Mutating a minibinder against an ArsR family regulator

The target is a transcriptional regulator of the ArsR family.

Target sequence: MTLTFIYGDVCIYTTMKIDDMCEIECKHEDTIEEVKSELPADDILLKVSETFKVFGDLTRLKILQALFRRELCVCDLTEVLEANQSTISHQLRILRQNNLVKFRKEGKMAYYSLADDHVEKIIEMGLEHAKE

Starting binder sequence: SNLSPEEQALEEFADKLFLAIMQALEKEFPDKQDVIDMFFLFFADNENILKVLIEDPEEFAKKAREYMKEEGISPEDTERGIELAVEALEELQ

Co-folded model of the target and the binder:
């Protein structure tokens, strides 16, 4: 006879050699239900997923890093990234449509910055993780 | 995003159109950065304006003329930029 023991959220089994059978049951039912109750709704996770896809481009990430705690115009960004203006303008449109950057108009100039503190934190944490 | 498949396709076409227009402006106005910047701002300030270009080029032209006049861009440069935008649309269709 084989006995299987479950202690709270940890799947533990102990085999006592009584019969010809050793069964392993590994279900953390309390943990599973807790995780299910804590998962965000799918529509929220989809939005997060789409946001990360926008971050997942090297050129866009370079633009976002260049705008970290500063404002730059398109002309500045073309020089920093050594890219043509149409390429930078296109990437800025994508970033703005996804609420990762904002701009303000001053005369004939558009000055870009990161949309909010959350975008700054995501960039900062991504760099910290990559440097570890 | 939360866009329908049809809305997503239109947005993707608008992205290609935007890039084509900016490339054309960059080539046409290499020494007139203010014209390029003002068309970029026009597209940025008017979120749906590329869809207007696709559906009603005359309304696009009207809005562009009003915007560029207010910002001090010459009528000549404005009309040339509008023409490039319409040509870019025709090339992509």
């Amino acid at each position: 006879m084989t006995l299987t023991f479950i202690y709270g959220d940890v799947c533990i089994y102990t085999t006592m050699k009584i019969d010809d059978m050793c069964e392993i049951e590994c279900k953390h039912e309390d943990t599973i239900e807790e995780v299910k109750s804590e998962l965000p709704a799918d529509d929220i996770l989809l939005k997060v997923s789409e946001t990360f896809k926008v971050f997942g481009d090297l050129t866009r990430l370079k633009i976002l890093q260049a705008l970290f705690r500063r404002e730059l115009c398109v002309c500045d960004l073309t020089e920093v990234l050594e890219a043509n203006q149409s390429t930078i303008s296109h990437q800025l449109r994508i970033l703005r449509q996804n609420n990762l950057v904002k701009f303000r108009k001053e005369g004939k100039m558009a000055y870009y910055s990161l949309a909010d503190d959350h975008v700054e934190k995501i960039i900062e944490m991504g760099l910290e993780h990559a440097k570890e | 995003s939360n866009l329908s498949p049809e809305e997503q396709a239109l947005e993707e076409f608008a992205d290609k159109l935007f890039l084509a227009i900016m490339q054309a402006l960059e080539k046409e106005f290499p020494d007139k950065q203010d014209v390029i910047d003002m068309f970029f701002l026009f597209f940025a300030d008017n979120e749906n304006i590329l869809k207007v270009l696709i559906e009603d080029p005359e309304e696009f032209a009207k809005k562009a003329r009003e915007y560029m006049k207010e910002e001090g861009i010459s009528p000549e440069d404005t009309e040339r930029g509008i023409e490039l935008a319409v040509e870019a649309l025709e090339e992509l269709q």

Every structure and outcome here comes from computational prediction, and no affinity has been measured.

Trial 1 makes the mutation A14G in the binder's first helix, where Ala14 only grazes the target's Arg93. The modelled interface deteriorates, so the starting design remains the baseline, the best design so far. The variant has no reliably predicted placement on the target. Alanine contributes little contact here, so the likelier cost is glycine's flexibility, which tends to destabilize helices.

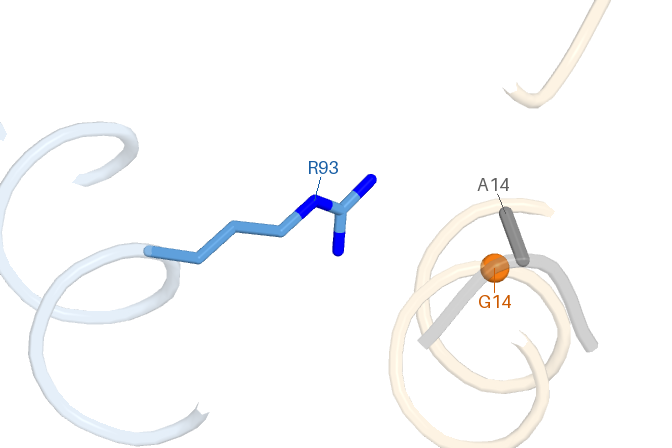
A14G beside the target's Arg93, with the old side chain in gray, the new one in orange and target residues in blue. Throughout, dashed lines are the polar contacts of just the one model drawn; the text counts only contacts that most of the models share.

Trial 2 introduces L41E in the second helix, replacing a leucine that rests against the target's Ala110. This is predicted to weaken binding and is not kept. No dependable bound arrangement emerges. A carboxylate is costly to take out of water, and it probably suits this spot less well than a nonpolar side chain does.

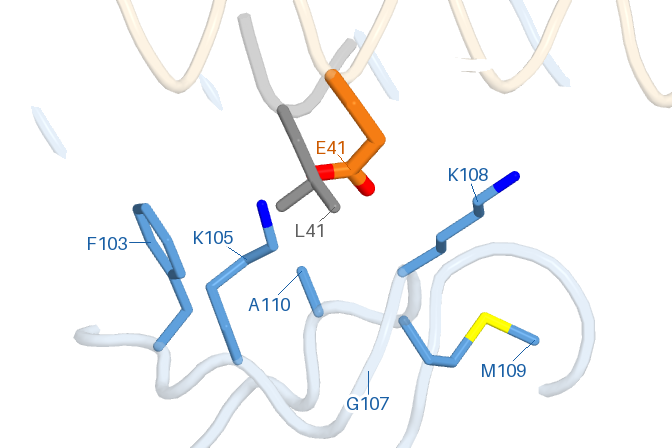
L41E among target residues including Phe103, Lys105, Lys108 and Ala110.

In trial 3, F18L replaces a first-helix ring that lies against the target's Ser89, His90 and Arg93. The variant is a poorer predicted binder and is dropped. Its position on the target is uncertain. Leucine is still hydrophobic, but it may lack the broad, flat face needed to cover this stretch of target helix.

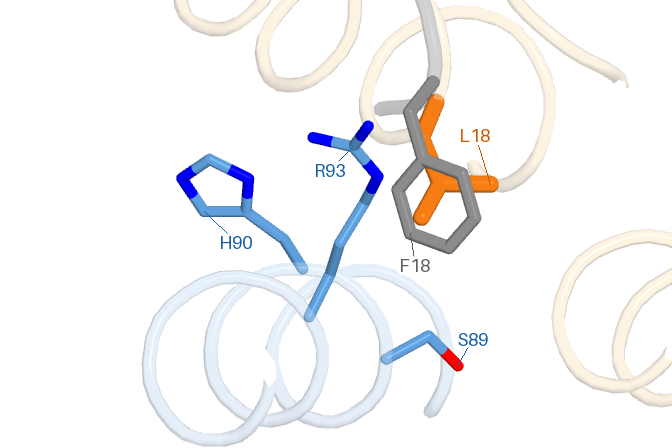
F18L with the target's Ser89, His90 and Arg93.

Trial 4 tests D15N, also in the first helix, where Asp15 forms a salt bridge with the target's Arg93. The modelled interaction gets stronger, and this variant becomes the baseline. Asn15 hydrogen-bonds to the target's Arg93 and Gln97 and has a backbone hydrogen bond with His90, while the binder's Glu11 now packs against Gln97. An amide can both donate and accept hydrogen bonds, which plausibly serves this mixed polar patch better than a charge pair does.

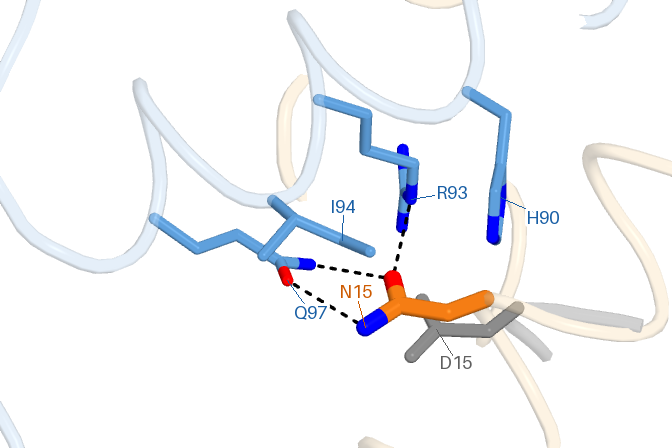
D15N with the target's His90, Arg93, Ile94 and Gln97.

Trial 5 shortens a first-helix side chain with E26D. Glu26 packs against the target's Gln85 and Ser86, hydrogen-bonding to the backbone of both and to the serine side chain. The mutation is expected to hurt, and the baseline stands. Asp26 keeps the Ser86 contacts but loses those with Gln85. Since the charge is unchanged, reach is the likely issue.

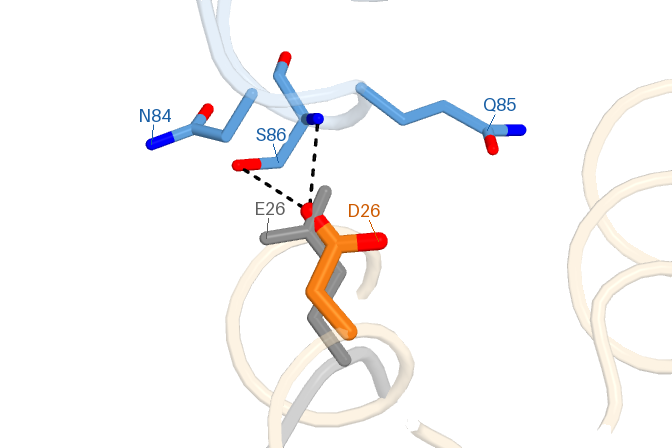
E26D with the target's Asn84, Gln85 and Ser86.

Trial 6 applies E11Y to the first-helix glutamate that leans on the target's Gln97. Predicted binding is about the same, and the baseline is retained. The binder adopts a different pose, in which Tyr11 just brushes the target's Lys108. Because the whole arrangement shifts, this says little about how tyrosine would fit the original site.

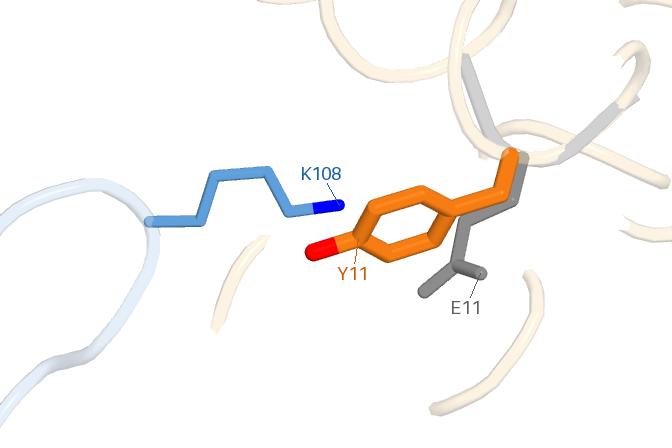
E11Y near the target's Lys108, with the baseline binder overlaid on the variant's pose.

Trial 7 makes D45N in the second helix, where Asp45 pairs with the target's Lys105 in a salt bridge. The modelled interface deteriorates, and the mutation is discarded. Asn45 has only marginal contact with the target's Phe103 and Lys105, and the binder's Tyr67 loses its hydrogen bond to that lysine. The charge seems to matter here, perhaps by holding the lysine in place. The same swap helps at binder position 15, so its value depends on the surroundings.

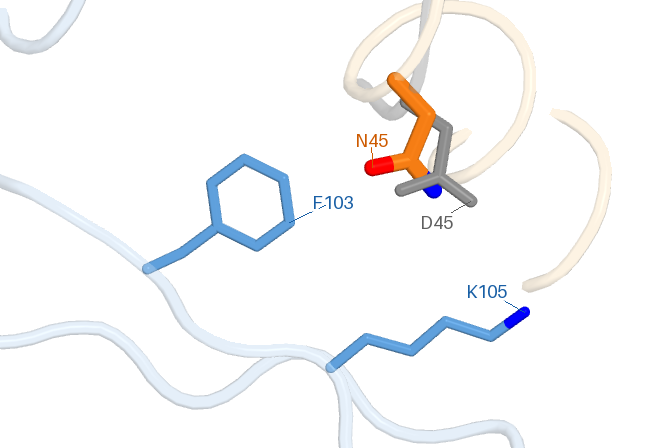
D45N with the target's Phe103 and Lys105.

Trial 8 is E26R, replacing the glutamate that hydrogen-bonds to the target's Gln85 and Ser86. It is predicted to weaken binding greatly and is set aside. The prediction cannot place the variant with confidence. These target residues begin a helix, where exposed backbone NH groups generally welcome a negative hydrogen-bond acceptor. Arginine, a positive donor, is probably a poor match.

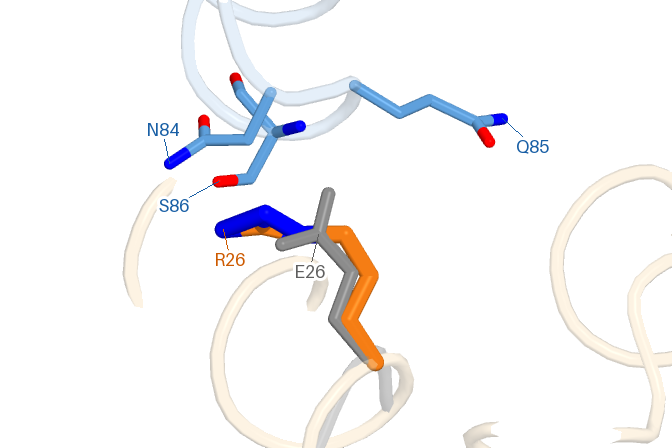
E26R overlaid on the baseline pose, with the target's Asn84, Gln85 and Ser86.

Trial 9 combines L19Y and E26T in the first helix. Leu19 sits against the target's Ser86 and His90, and Glu26 bonds to Gln85 and Ser86. The result is a poorer predicted binder, so neither mutation is kept. Tyr19 retains leucine's contacts and adds packing and a hydrogen bond with the target's Thr87, whereas Thr26 merely rests against Gln85. Some packing appears elsewhere, but the binder's Asp45 loses its salt bridge and Glu11 its contact with Gln97. The lost polar bonds may outweigh the gains, though the two mutations cannot be judged separately.

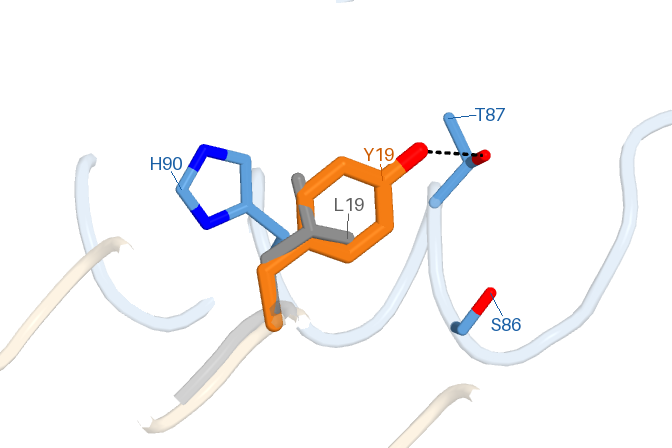
L19Y with the target's Ser86, Thr87 and His90.

Trial 10 pairs M38F with D45F in the second helix. Met38 lies along the target's Lys108, and Asp45 forms the salt bridge to Lys105. The modelled interaction gets much weaker, leaving the baseline in place. No trustworthy pose is found. Losing the Asp45 charge is a plausible contributor, as in trial 7, but crowding by either rigid ring could also play a part.

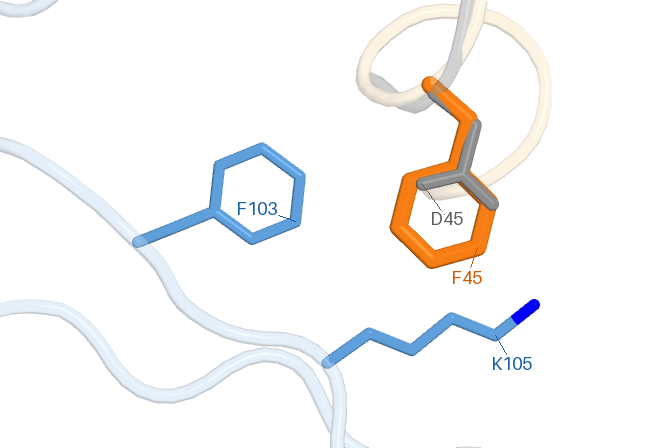
D45F overlaid on the baseline pose, with the target's Phe103 and Lys105.

Trial 11 brings together E47N and E71K. Glu47, in a binder loop, skims the target's Arg93. Glu71, in the fourth helix, has a salt bridge with the target's Lys105 and a backbone hydrogen bond with Lys108. The pair is expected to hurt considerably and is not carried forward. The bound geometry is unresolved. Both mutations remove negative charge facing a basic surface, and Lys71 could repel the target's lysines, but neither is tested alone.

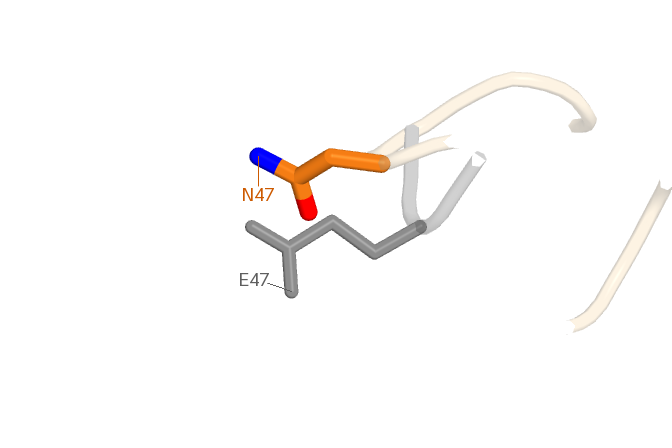
E47N overlaid on the baseline pose, with no target residue near enough to be drawn.

In trial 12, L41A trims the leucine that, in the current baseline, contacts the target's Lys108 and Ala110. The modelled interface deteriorates sharply, and leucine stays. The variant has no well-defined position on the target. With both alanine and glutamate faring poorly, this site appears to need a side chain that is bulky as well as nonpolar.

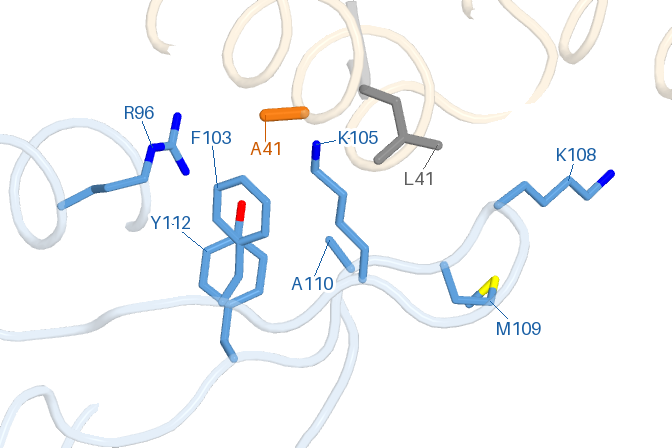
L41A among target residues including Phe103, Lys108, Ala110 and Tyr112.

Trial 13 tests Q33R in the second helix, where Gln33 hydrogen-bonds to the target's Gln85. The modelled interaction is essentially unchanged, as is the choice of baseline. Arg33 packs against the target's Cys75 instead, and the binder's Glu26 trades packing on Ser86 for packing on Asn84. The glutamine's hydrogen bond seems replaceable.

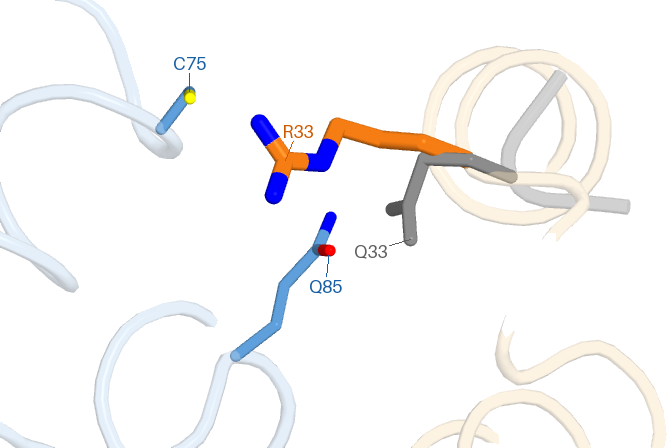
Q33R with the target's Cys75 and Gln85.

Trial 14 combines S1D and E26K. Ser1, at the binder's N-terminus, has only a glancing contact with the target's Glu50, while Glu26 holds Gln85 and Ser86. The variant is a far poorer predicted binder and is dropped. No convincing pose is predicted. The resemblance to E26R suggests that positive charge at position 26 is the problem, although an effect of Asp1 cannot be excluded.

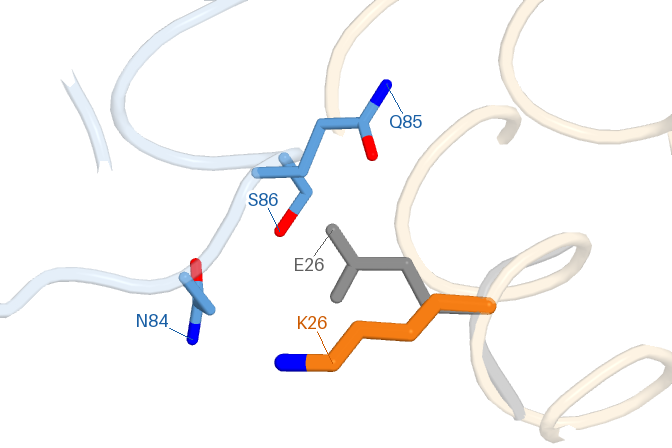
E26K overlaid on the baseline pose, with the target's Asn84, Gln85 and Ser86.

Trial 15 makes N2H in the binder's N-terminal loop, where Asn2 lightly touches the target's Lys47. It is expected to make little difference and is not adopted. His2 has no consistent contact with the target. Elsewhere, the binder's Phe40 and Leu41 gain some packing while Glu11 and Glu26 lose some. Position 2 probably contributes little to the interface.

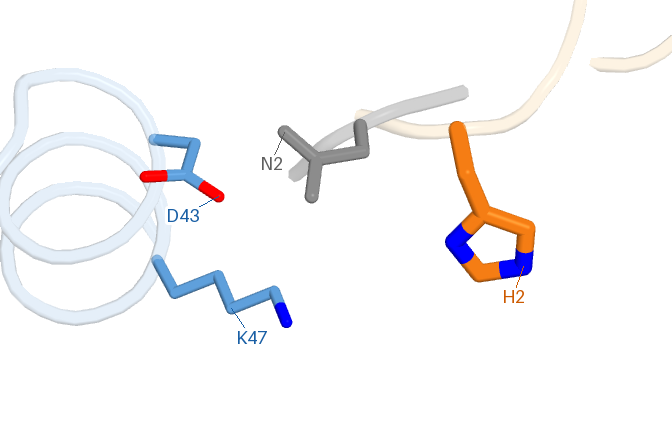
N2H near the target's Asp43 and Lys47.

Trial 16 pairs F18Y with E26S. Phe18 covers the target's Ser89, His90 and Arg93, and Glu26 bonds to Gln85 and Ser86. The modelled interface improves, and the double mutant becomes the baseline. Tyr18 keeps the ring's packing and adds a hydrogen bond to Ser89, and the binder's Phe40 gains contact with the target's Ala110. Ser26 makes no lasting contact. The contacts point toward tyrosine as the source of the gain, but this trial alone cannot separate the two.

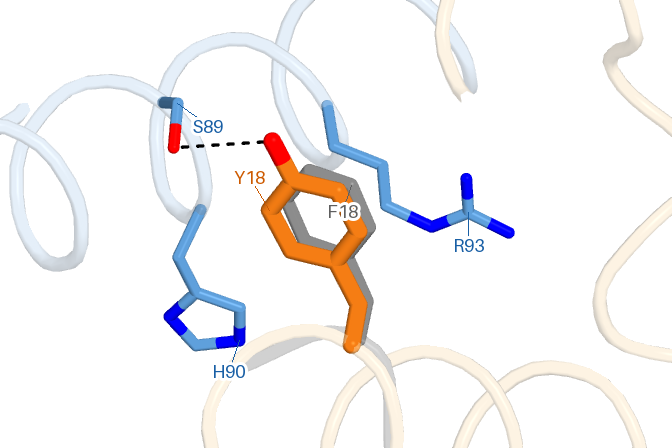
F18Y with the target's Ser89, His90 and Arg93.

Trial 17 applies S26E, returning glutamate to a position where serine does not steadily engage the target. This is predicted to strengthen binding and is carried forward. Glu26 again packs against the target's Ser86 and hydrogen-bonds to its side chain and to the Gln85 and Ser86 backbone. The variant differs from the trial 4 design only by F18Y, which isolates tyrosine as beneficial. In trial 16, its gain apparently masks a cost from serine.

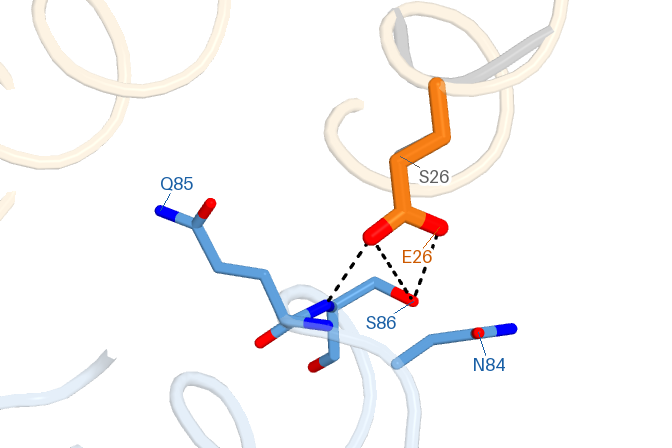
S26E with the target's Asn84, Gln85 and Ser86.

The best design overall is that of trial 17, carrying D15N and F18Y. It is a far better predicted binder than the starting design, and its interface is modelled with confidence.

Final binder sequence: SNLSPEEQALEEFANKLYLAIMQALEKEFPDKQDVIDMFFLFFADNENILKVLIEDPEEFAKKAREYMKEEGISPEDTERGIELAVEALEELQ

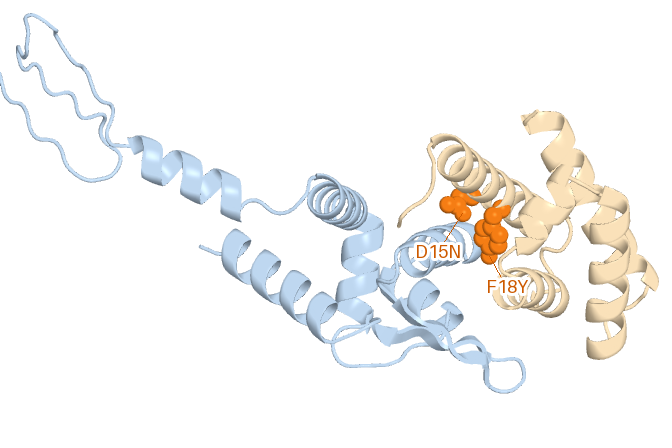
The whole final complex, with the target in pale blue, the binder in pale orange and side chains that differ from the start as orange spheres.

Along the target helix from Gln85 to Gln97, the predictions favor three features in the binder. Position 26 wants glutamate, with the charge and reach to engage the Gln85 and Ser86 backbone. Position 18 wants an aromatic ring over Ser89, His90 and Arg93, preferably tyrosine with its added hydrogen bond. Position 15 does better with asparagine than aspartate beside Arg93 and Gln97.

On the target's strands and the loop between them, the predictions favor a bulky nonpolar side chain at binder position 41 and a negative charge at position 45, facing Lys105. The binder's Phe40 and Ala44 also sit in the interface, though neither is varied. Keeping Met38, Glu47 and Glu71 is prudent, but the evidence comes only from paired mutations.

The predictions argue against short or positive side chains at binder position 26, leucine at 18, small or acidic residues at 41, loss of charge at 45 and glycine at 14. Positions 2 and 33 each tolerate the one substitution tried, as does position 11, though with a change of pose.